Q: The target is an exosortase system-associated protein of the TIGR04073 family, from Methylococcaceae.

Target sequence: MKQFRTLTLATAFALMTLASGAQADSAQKFGRGLAGMTCGVLELPGNIVKETRAKGPIGIPVGLALGVGMIVTRELVGVYEFLTAPFPVPPGFRPILSPEYPWDYFK

Starting minibinder sequence: SEEERLRRRARRFLRANRRIDRAKVRLARRVLRARLDAARRAGGPPGEVETLERYLEMLERVARKDDRIYDKFERLLQ

Computed backbone of the complex, before any changes:
Amino acid sequence: MKQFRTLTLATAFALMTLASGAQADSAQKFGRGLAGMTCGVLELPGNIVKETRAKGPIGIPVGLALGVGMIVTRELVGVYEFLTAPFPVPPGFRPILSPEYPWDYFK
Amino acid sequence: SEEERLRRRARRFLRANRRIDRAKVRLARRVLRARLDAARRAGGPPGEVETLERYLEMLERVARKDDRIYDKFERLLQ
């Protein structure tokens, strides 16, 4: 009983210390946050492109409205991801916004 | 014309944002390099040097992409 719980705790600790992938994922979150803070203005042309591709010319005014709102969102989420980069919040260091980077609208 | 006025405003706005964003990158780089140098000298927690090196590498990748994207948009607004 005691030995089994000790092995379980040791296994969990070893998995945490083998978190070299967590260091890489943390660095990706850091870079994602920085990109959101430094290229958030791209949300405007990005959303226009996205909505125009989806809806044709009516997508231009829709994309403009969404883009203005998304500039603010991208900057705020960017600050969050940048400041919390060492921590797995959300779990797995997963992106909060889509696309992951503002320049991905133009692929 | 109205279109030309809007294009000039867009260029000024883009350049202003580019300056601010370059300043953000310069500050982040300065802080990261200072922390990395301190960690190398003092021997910080296990993995701190590697984490800071990865952060700095990622910063430089983002900075290069930022510059490429801003260059593209500045050319489009000429």

All structures and binding effects here are computed predictions that only experiments could confirm.

The first candidate puts leucine in place of Arg54, on the binder's second helix. What happens?

A: Arg54 rests against target Gln23. With leucine, the design ranks far better and becomes the template, the best design so far, on which further substitutions are made. Leu54 meets the same Gln23, so the contacts alone do not explain the gain. A compact, uncharged side chain may fit more easily in this particular design.

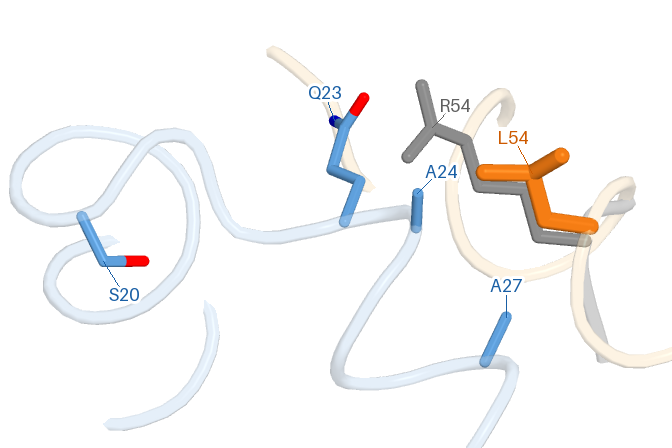
Leucine in place of Arg54, with the old side chain gray, the new one orange, and target Ser20, Gln23, Ala24 and Ala27 blue. The close-ups each come from a single predicted structure, whose polar contacts are dashed; the description keeps to bonds found in a majority of the models.

Q: What about tyrosine in place of Val62, on the same helix?

A: Val62 nestles among target Gly31, Leu34, Ala35 and Trp103. This candidate is far less likely to bind, by the model, so valine stays. No reliable bound arrangement emerges. Valine lies close against the target helix, where there is probably too little room for an aromatic ring.

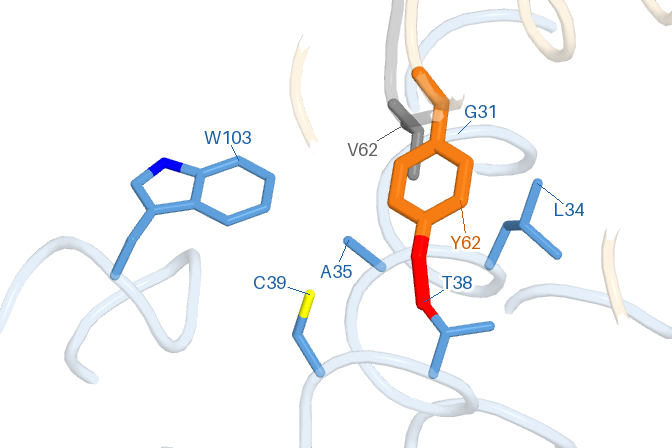
Tyrosine in place of Val62, with target Gly31, Leu34, Ala35 and Trp103.

Q: And alanine in place of Thr51?

A: Thr51, early in the second helix, hydrogen-bonds to target Gln23 and touches target Phe13. Alanine ranks far worse and is dropped. It contacts target Leu18 and Gln23, but the hydrogen bond is gone. This partly polar spot may prefer a small side chain bearing a hydroxyl.

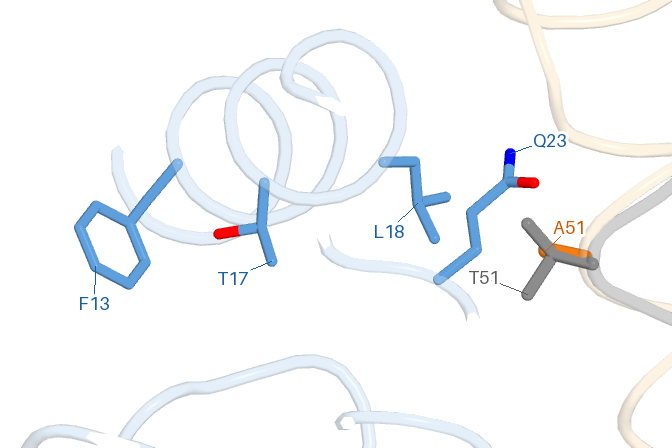
Alanine in place of Thr51, near target Phe13, Thr17, Leu18 and Gln23.

Q: How does alanine in place of Asp66 fare?

A: From the second helix, Asp66 forms a hydrogen bond with target Thr38 and lies against Cys39. The substitution is expected to enhance affinity, and it joins the template. Ala66 only grazes target Cys39 and Trp103, but binder Ala28 now reaches target Phe82, and binder Tyr70 reaches target Val41. Burying a carboxylate means stripping away its water, which probably costs more here than the hydrogen bond repays.

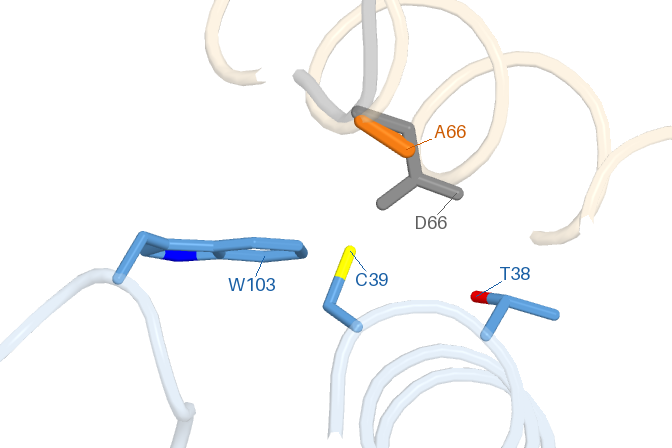
Alanine in place of Asp66, beside target Thr38, Cys39 and Trp103.

Q: Suppose arginine goes in place of binder Phe13, together with tyrosine in place of Leu59?

A: The binder's Phe13, on the first helix, touches target Val41, while Leu59, on the second, touches target Leu34. The pair ranks far worse, leaving the template unchanged. The model finds no convincing placement for the binder. A charge beside a nonpolar residue could be responsible, as could crowding by tyrosine, and the two effects cannot be separated.

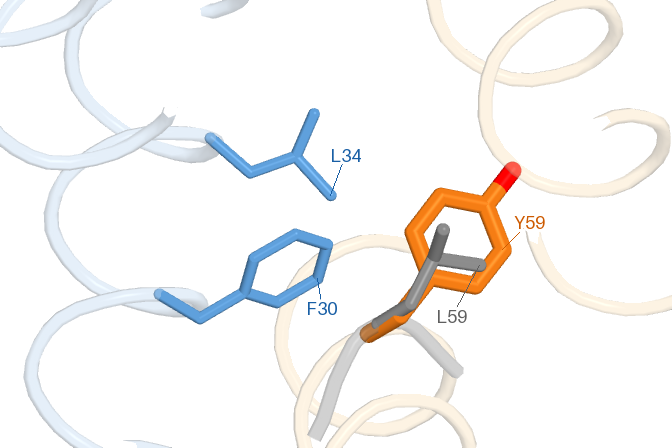
Tyrosine in place of Leu59, with target Phe30 and Leu34.

Q: What does leucine in place of Phe73 do?

A: Phe73, late in the second helix, covers target Leu42, Pro45 and Phe106. Predicted affinity hardly moves, and the template keeps phenylalanine. Leu73 retains only target Leu42. Binder Phe13 and Asn17 also lose target Val41, while binder Asp21 moves away from the like charge of target Glu75. Reduced repulsion might offset the lost packing.

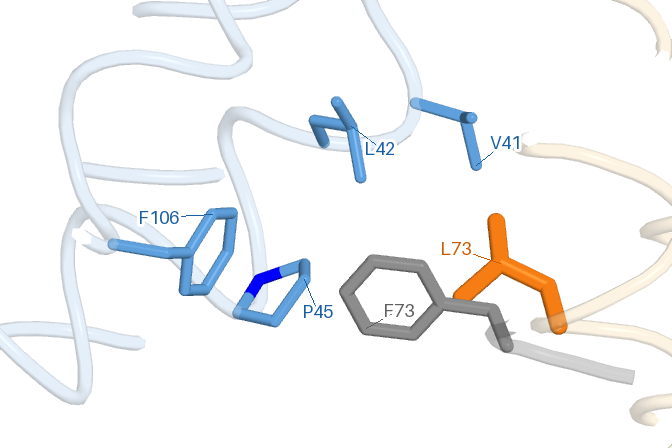
Leucine in place of Phe73, near target Val41, Leu42, Pro45 and Phe106.

Q: On the first helix, how about leucine in place of Val25?

A: Val25 just brushes target Thr38. The candidate ranks about level with the template and is not adopted. Leucine reaches target Leu34 and Thr38, and binder Thr51 picks up target Phe13, but binder Ala28 loses target Phe82. This looks like an even exchange of contacts.

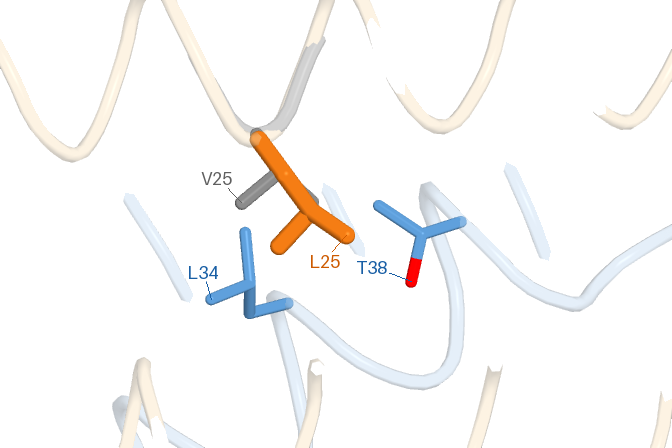
Leucine in place of Val25, beside target Leu34 and Thr38.

Q: And valine in place of Ala28, a turn farther along?

A: Ala28 sits against target Phe82. Binding is about equally likely with valine, by the model, so alanine remains. Val28 touches both Phe30 and Phe82 on the target. That aromatic patch seems to accommodate a little extra bulk without rewarding it.

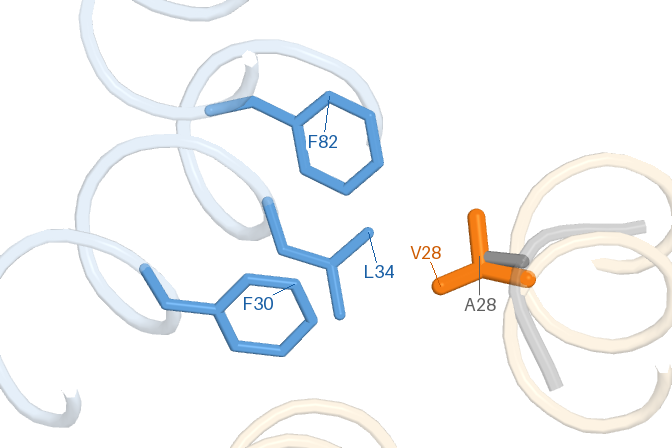
Valine in place of Ala28, with target Phe30, Leu34 and Phe82.

Q: What follows from proline in place of Asn17?

A: Asn17 leans on target Val41 from within the first helix. Proline is expected to reduce affinity and is left out. It makes no lasting target contact, and binder Phe13 loses target Val41 too. Proline lacks the backbone amide hydrogen that a helix uses, so it may distort this stretch.

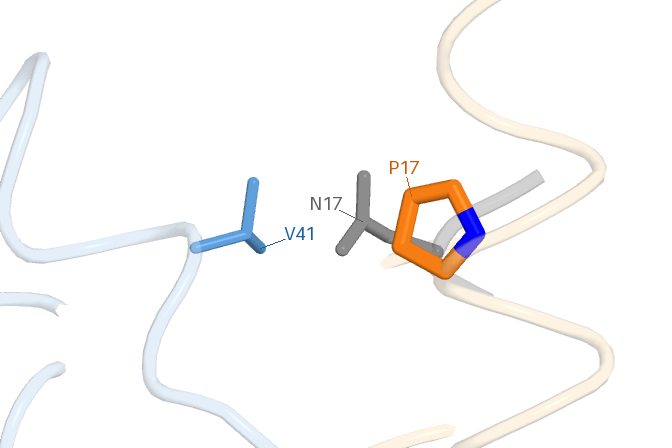
Proline in place of Asn17, near target Val41.

Q: Back on the second helix, how does glutamine in place of Tyr55 compare?

A: Tyr55 hydrogen-bonds to target Ser26 and lies across Ser26, Ala27 and Phe30. Glutamine ranks far worse, so tyrosine stays. Gln55 keeps only target Phe30, and binder Lys24 slips off target Thr38. A flexible amide apparently cannot replace a broad ring that holds its hydroxyl in position.

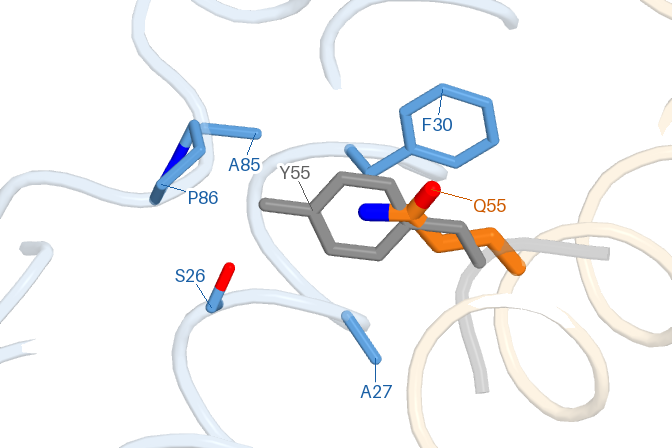
Glutamine in place of Tyr55, with target Ser26, Ala27 and Phe30.

Q: What about glycine in place of Tyr55?

A: The template's tyrosine still spans target Ser26, Ala27 and Phe30. With glycine, binding is far less likely, by the model, and the candidate is discarded. Gly55 scarcely reaches target Ala27 and Phe30. Binder Phe13 and Asn17 lose target Val41, and binder Asp21 draws away from target Glu75. Both replacements suggest that the ring, its hydrogen bond or both matter, and glycine may also loosen the helix.

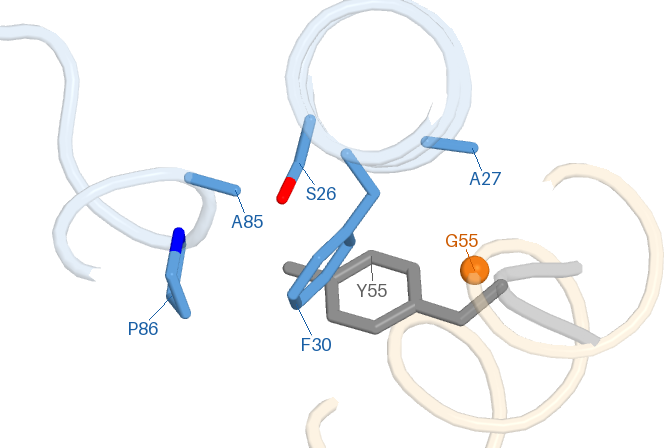
Glycine in place of Tyr55, with target Ser26, Ala27 and Phe30.

Q: What happens with glycine in place of Asp21 and arginine in place of Leu54?

A: Asp21, on the first helix, touches target Thr38 and sits near the negative charge of target Glu75. Leu54 contacts target Gln23. This candidate ranks better, and both substitutions enter the template, returning position 54 to its starting residue.

Gly21 only skims target Thr38, and Arg54 lightly touches target Gln23, Ala24 and Ala27. Binder Met58 gains target Phe30, and binder Tyr70 hydrogen-bonds to the backbone of target Thr38, although binder Lys24 loses its contact with that threonine. Relief of the repulsion with Glu75 is a plausible reason, but neither substitution can be credited alone.

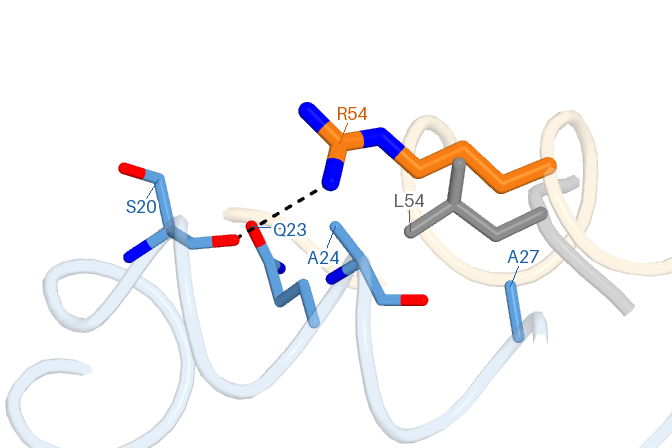
Arginine in place of Leu54, near target Ser20, Gln23, Ala24 and Ala27.

Q: How does alanine in place of Lys65 turn out?

A: Lys65, on the second helix, lies against target Trp103. Expected affinity is essentially unchanged, and lysine is retained. Alanine still touches the tryptophan, suggesting that this contact needs neither a long side chain nor a positive charge.

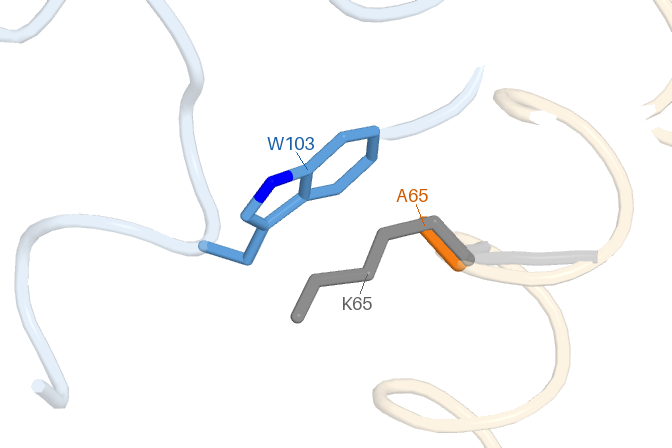
Alanine in place of Lys65, beside target Trp103.

Q: And serine in place of Thr51, combined with phenylalanine in place of Ala66?

A: Thr51 hydrogen-bonds to target Gln23, while Ala66 has only glancing contact with target Thr38, Cys39 and Trp103. The combination ranks about the same and is not carried forward.

Ser51 touches Gln23 without the hydrogen bond, and Phe66 settles against Thr38 and Cys39. Binder Lys24 and Tyr55 gain target Thr38 and Ala85, respectively, while binder Met58 and Tyr70 lose target Phe30 and Val41. Gains and losses may cancel. The result also suggests that being nonpolar matters more than being small at position 66, and that the hydrogen bond at 51 is not always required.

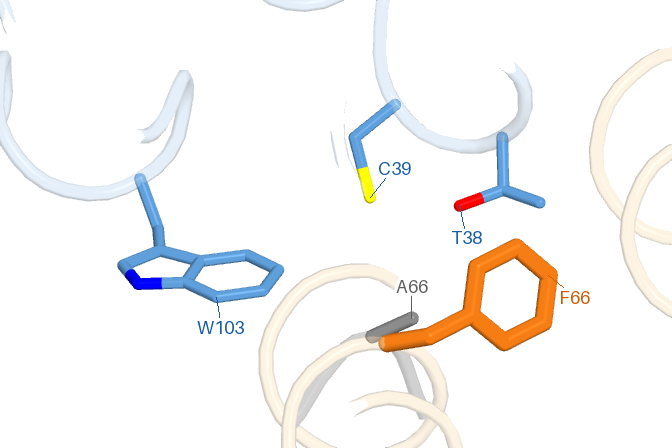
Phenylalanine in place of Ala66, with target Thr38, Cys39 and Trp103.

Q: In the loop between the binder's helices, what does arginine in place of Pro46 do?

A: Pro46 rests on the target's Phe13. By the model, the candidate is about as likely to bind as the template, which keeps proline. Arg46 finds no consistent partner, while binder Glu50 gains contact with target Gln23. The proline's contact seems to contribute little.

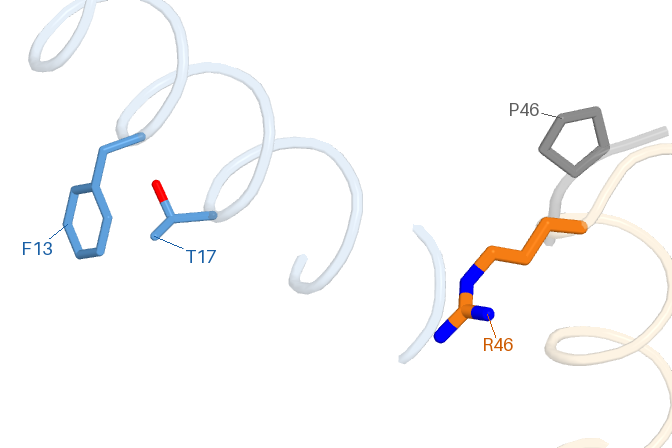
Arginine in place of Pro46, near target Phe13 and Thr17.

Q: What about glutamate in place of Leu14 with alanine in place of Tyr70?

A: Leu14, on the first helix, grazes target Val41. Tyr70, on the second, lies against that valine and hydrogen-bonds to the backbone of target Thr38. Together the substitutions are expected to reduce affinity greatly, and neither is kept.

Neither new residue holds a target contact. Binder Met58 also loses target Gln28 and Phe30, and binder Phe73 loses target Pro45, though binder Tyr55 gains target Ala85. Removing the tyrosine could explain the drop, but so could adding a charge near a nonpolar surface.

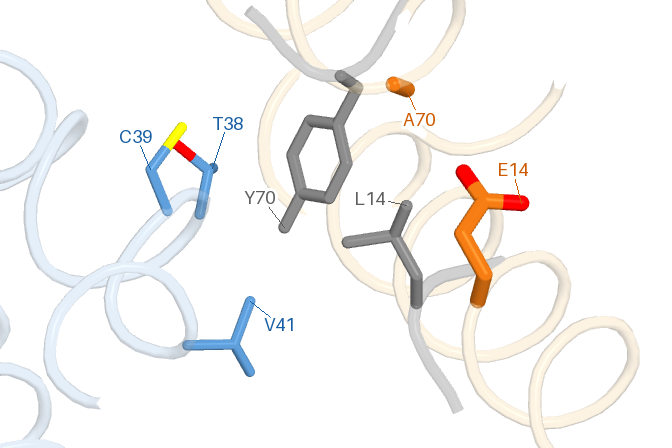
Alanine in place of Tyr70 and glutamate in place of Leu14, with target Thr38, Cys39 and Val41.

Q: How does isoleucine in place of Arg54 fare?

A: Arg54 brushes target Gln23, Ala24 and Ala27. The ranking hardly shifts, so arginine stays. Ile54 sits against Gln23, binder Tyr55 gains target Ala85, and binder Met58 loses target Gln28. Given leucine's earlier gain, the value of a nonpolar residue here may depend on its shape or on the rest of the binder.

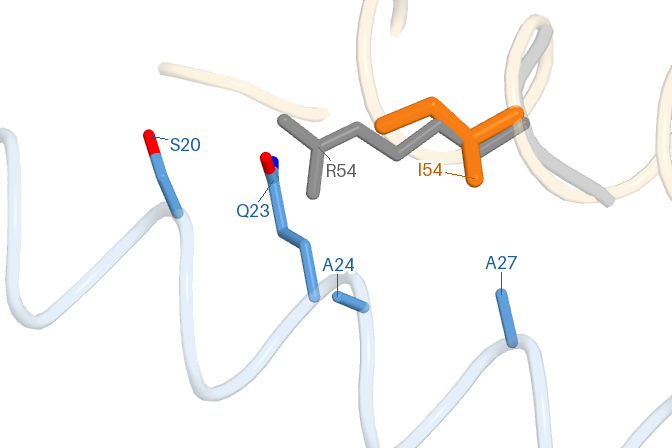
Isoleucine in place of Arg54, near target Ser20, Gln23, Ala24 and Ala27.

Q: And serine in place of Pro46, along with glutamine in place of Glu50?

A: Pro46 contacts target Phe13, and Glu50, early in the second helix, just reaches target Gln23. No real change in affinity is expected, and the template stands. Ser46 has no stable target contact, Gln50 still only skims Gln23, and binder Leu59 loses target Phe30. Both substituted positions appear to be peripheral.

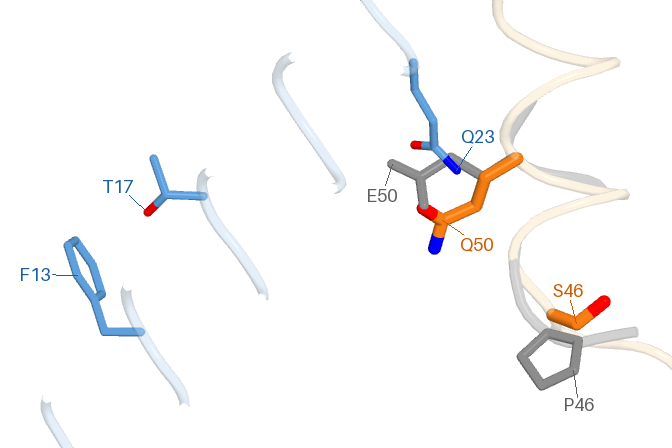
Serine in place of Pro46 and glutamine in place of Glu50, with target Phe13, Thr17 and Gln23.

Q: What does aspartate in place of Glu48 do?

A: Glu48, near the start of the second helix, has no regular partner on the target. The candidate ranks level with the template and is not adopted. Asp48 has no partner either, though binder Tyr70 gains target Cys39 and binder Leu59 loses target Phe30. Shortening a side chain outside the interface while keeping its charge probably matters little.

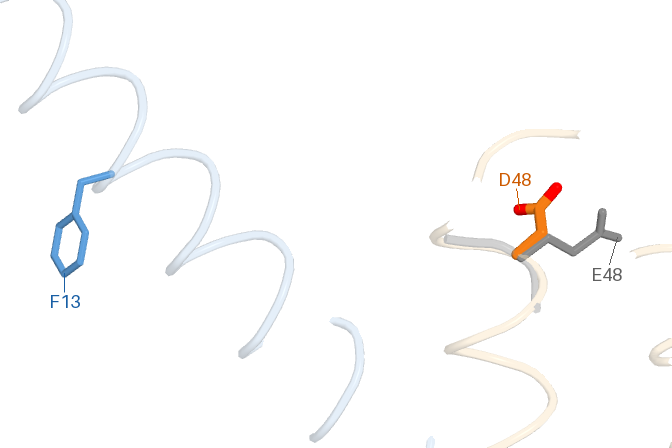
Aspartate in place of Glu48, with target Phe13.

Q: Which design is best overall?

A: It is the standing template: SEEERLRRRARRFLRANRRIGRAKVRLARRVLRARLDAARRAGGPPGEVETLERYLEMLERVARKADRIYDKFERLLQ

It ranks far better than the starting design, and its interface is predicted with confidence. It carries glycine in place of Asp21 and alanine in place of Asp66, with position 54 back at arginine.

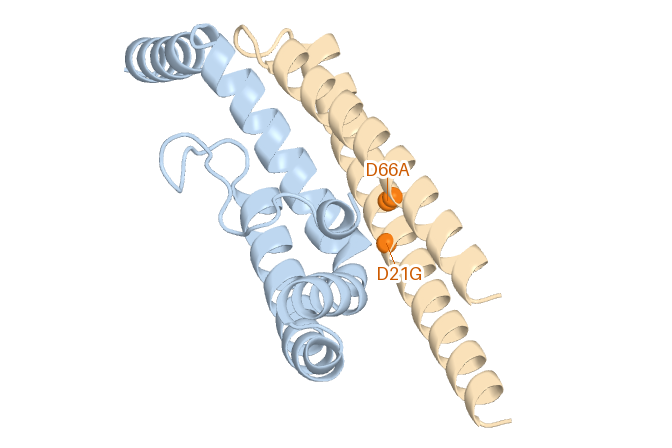
The whole final complex, with the target pale blue, the binder pale orange and the side chains that differ from the start as orange spheres.

Q: So what does this target want from a binder?

A: The predictions favor a largely nonpolar face laid along the target's helices. On the binder's second helix, they favor tyrosine at 55, with its ring over target Ala27 and Phe30 and a hydrogen bond to Ser26. They also favor a compact nonpolar residue at 62, against target Gly31, Leu34 and Ala35, and probably a small hydroxyl-bearing one at 51, near target Gln23.

Binder Met58, Leu59, Ile69 and Tyr70 extend that face. From the first helix, Phe13 meets target Val41, Leu32 meets target Phe30, and Lys24 forms a salt bridge with target Glu75. Support for these comes only from modelled contacts or paired substitutions. Binder positions 25, 28, 46, 48, 50, 65 and 73 tolerate the replacements tried, while 54 shows no simple preference.

The predictions disfavor aspartate at 66, beside target Thr38 and Cys39, and possibly at 21, near target Glu75. They also argue against a large ring at 62, proline at 17, alanine at 51 and the loss of Tyr55. Extra contacts alone often leave the ranking unchanged, whereas both lasting substitutions take a negative charge out of the interface.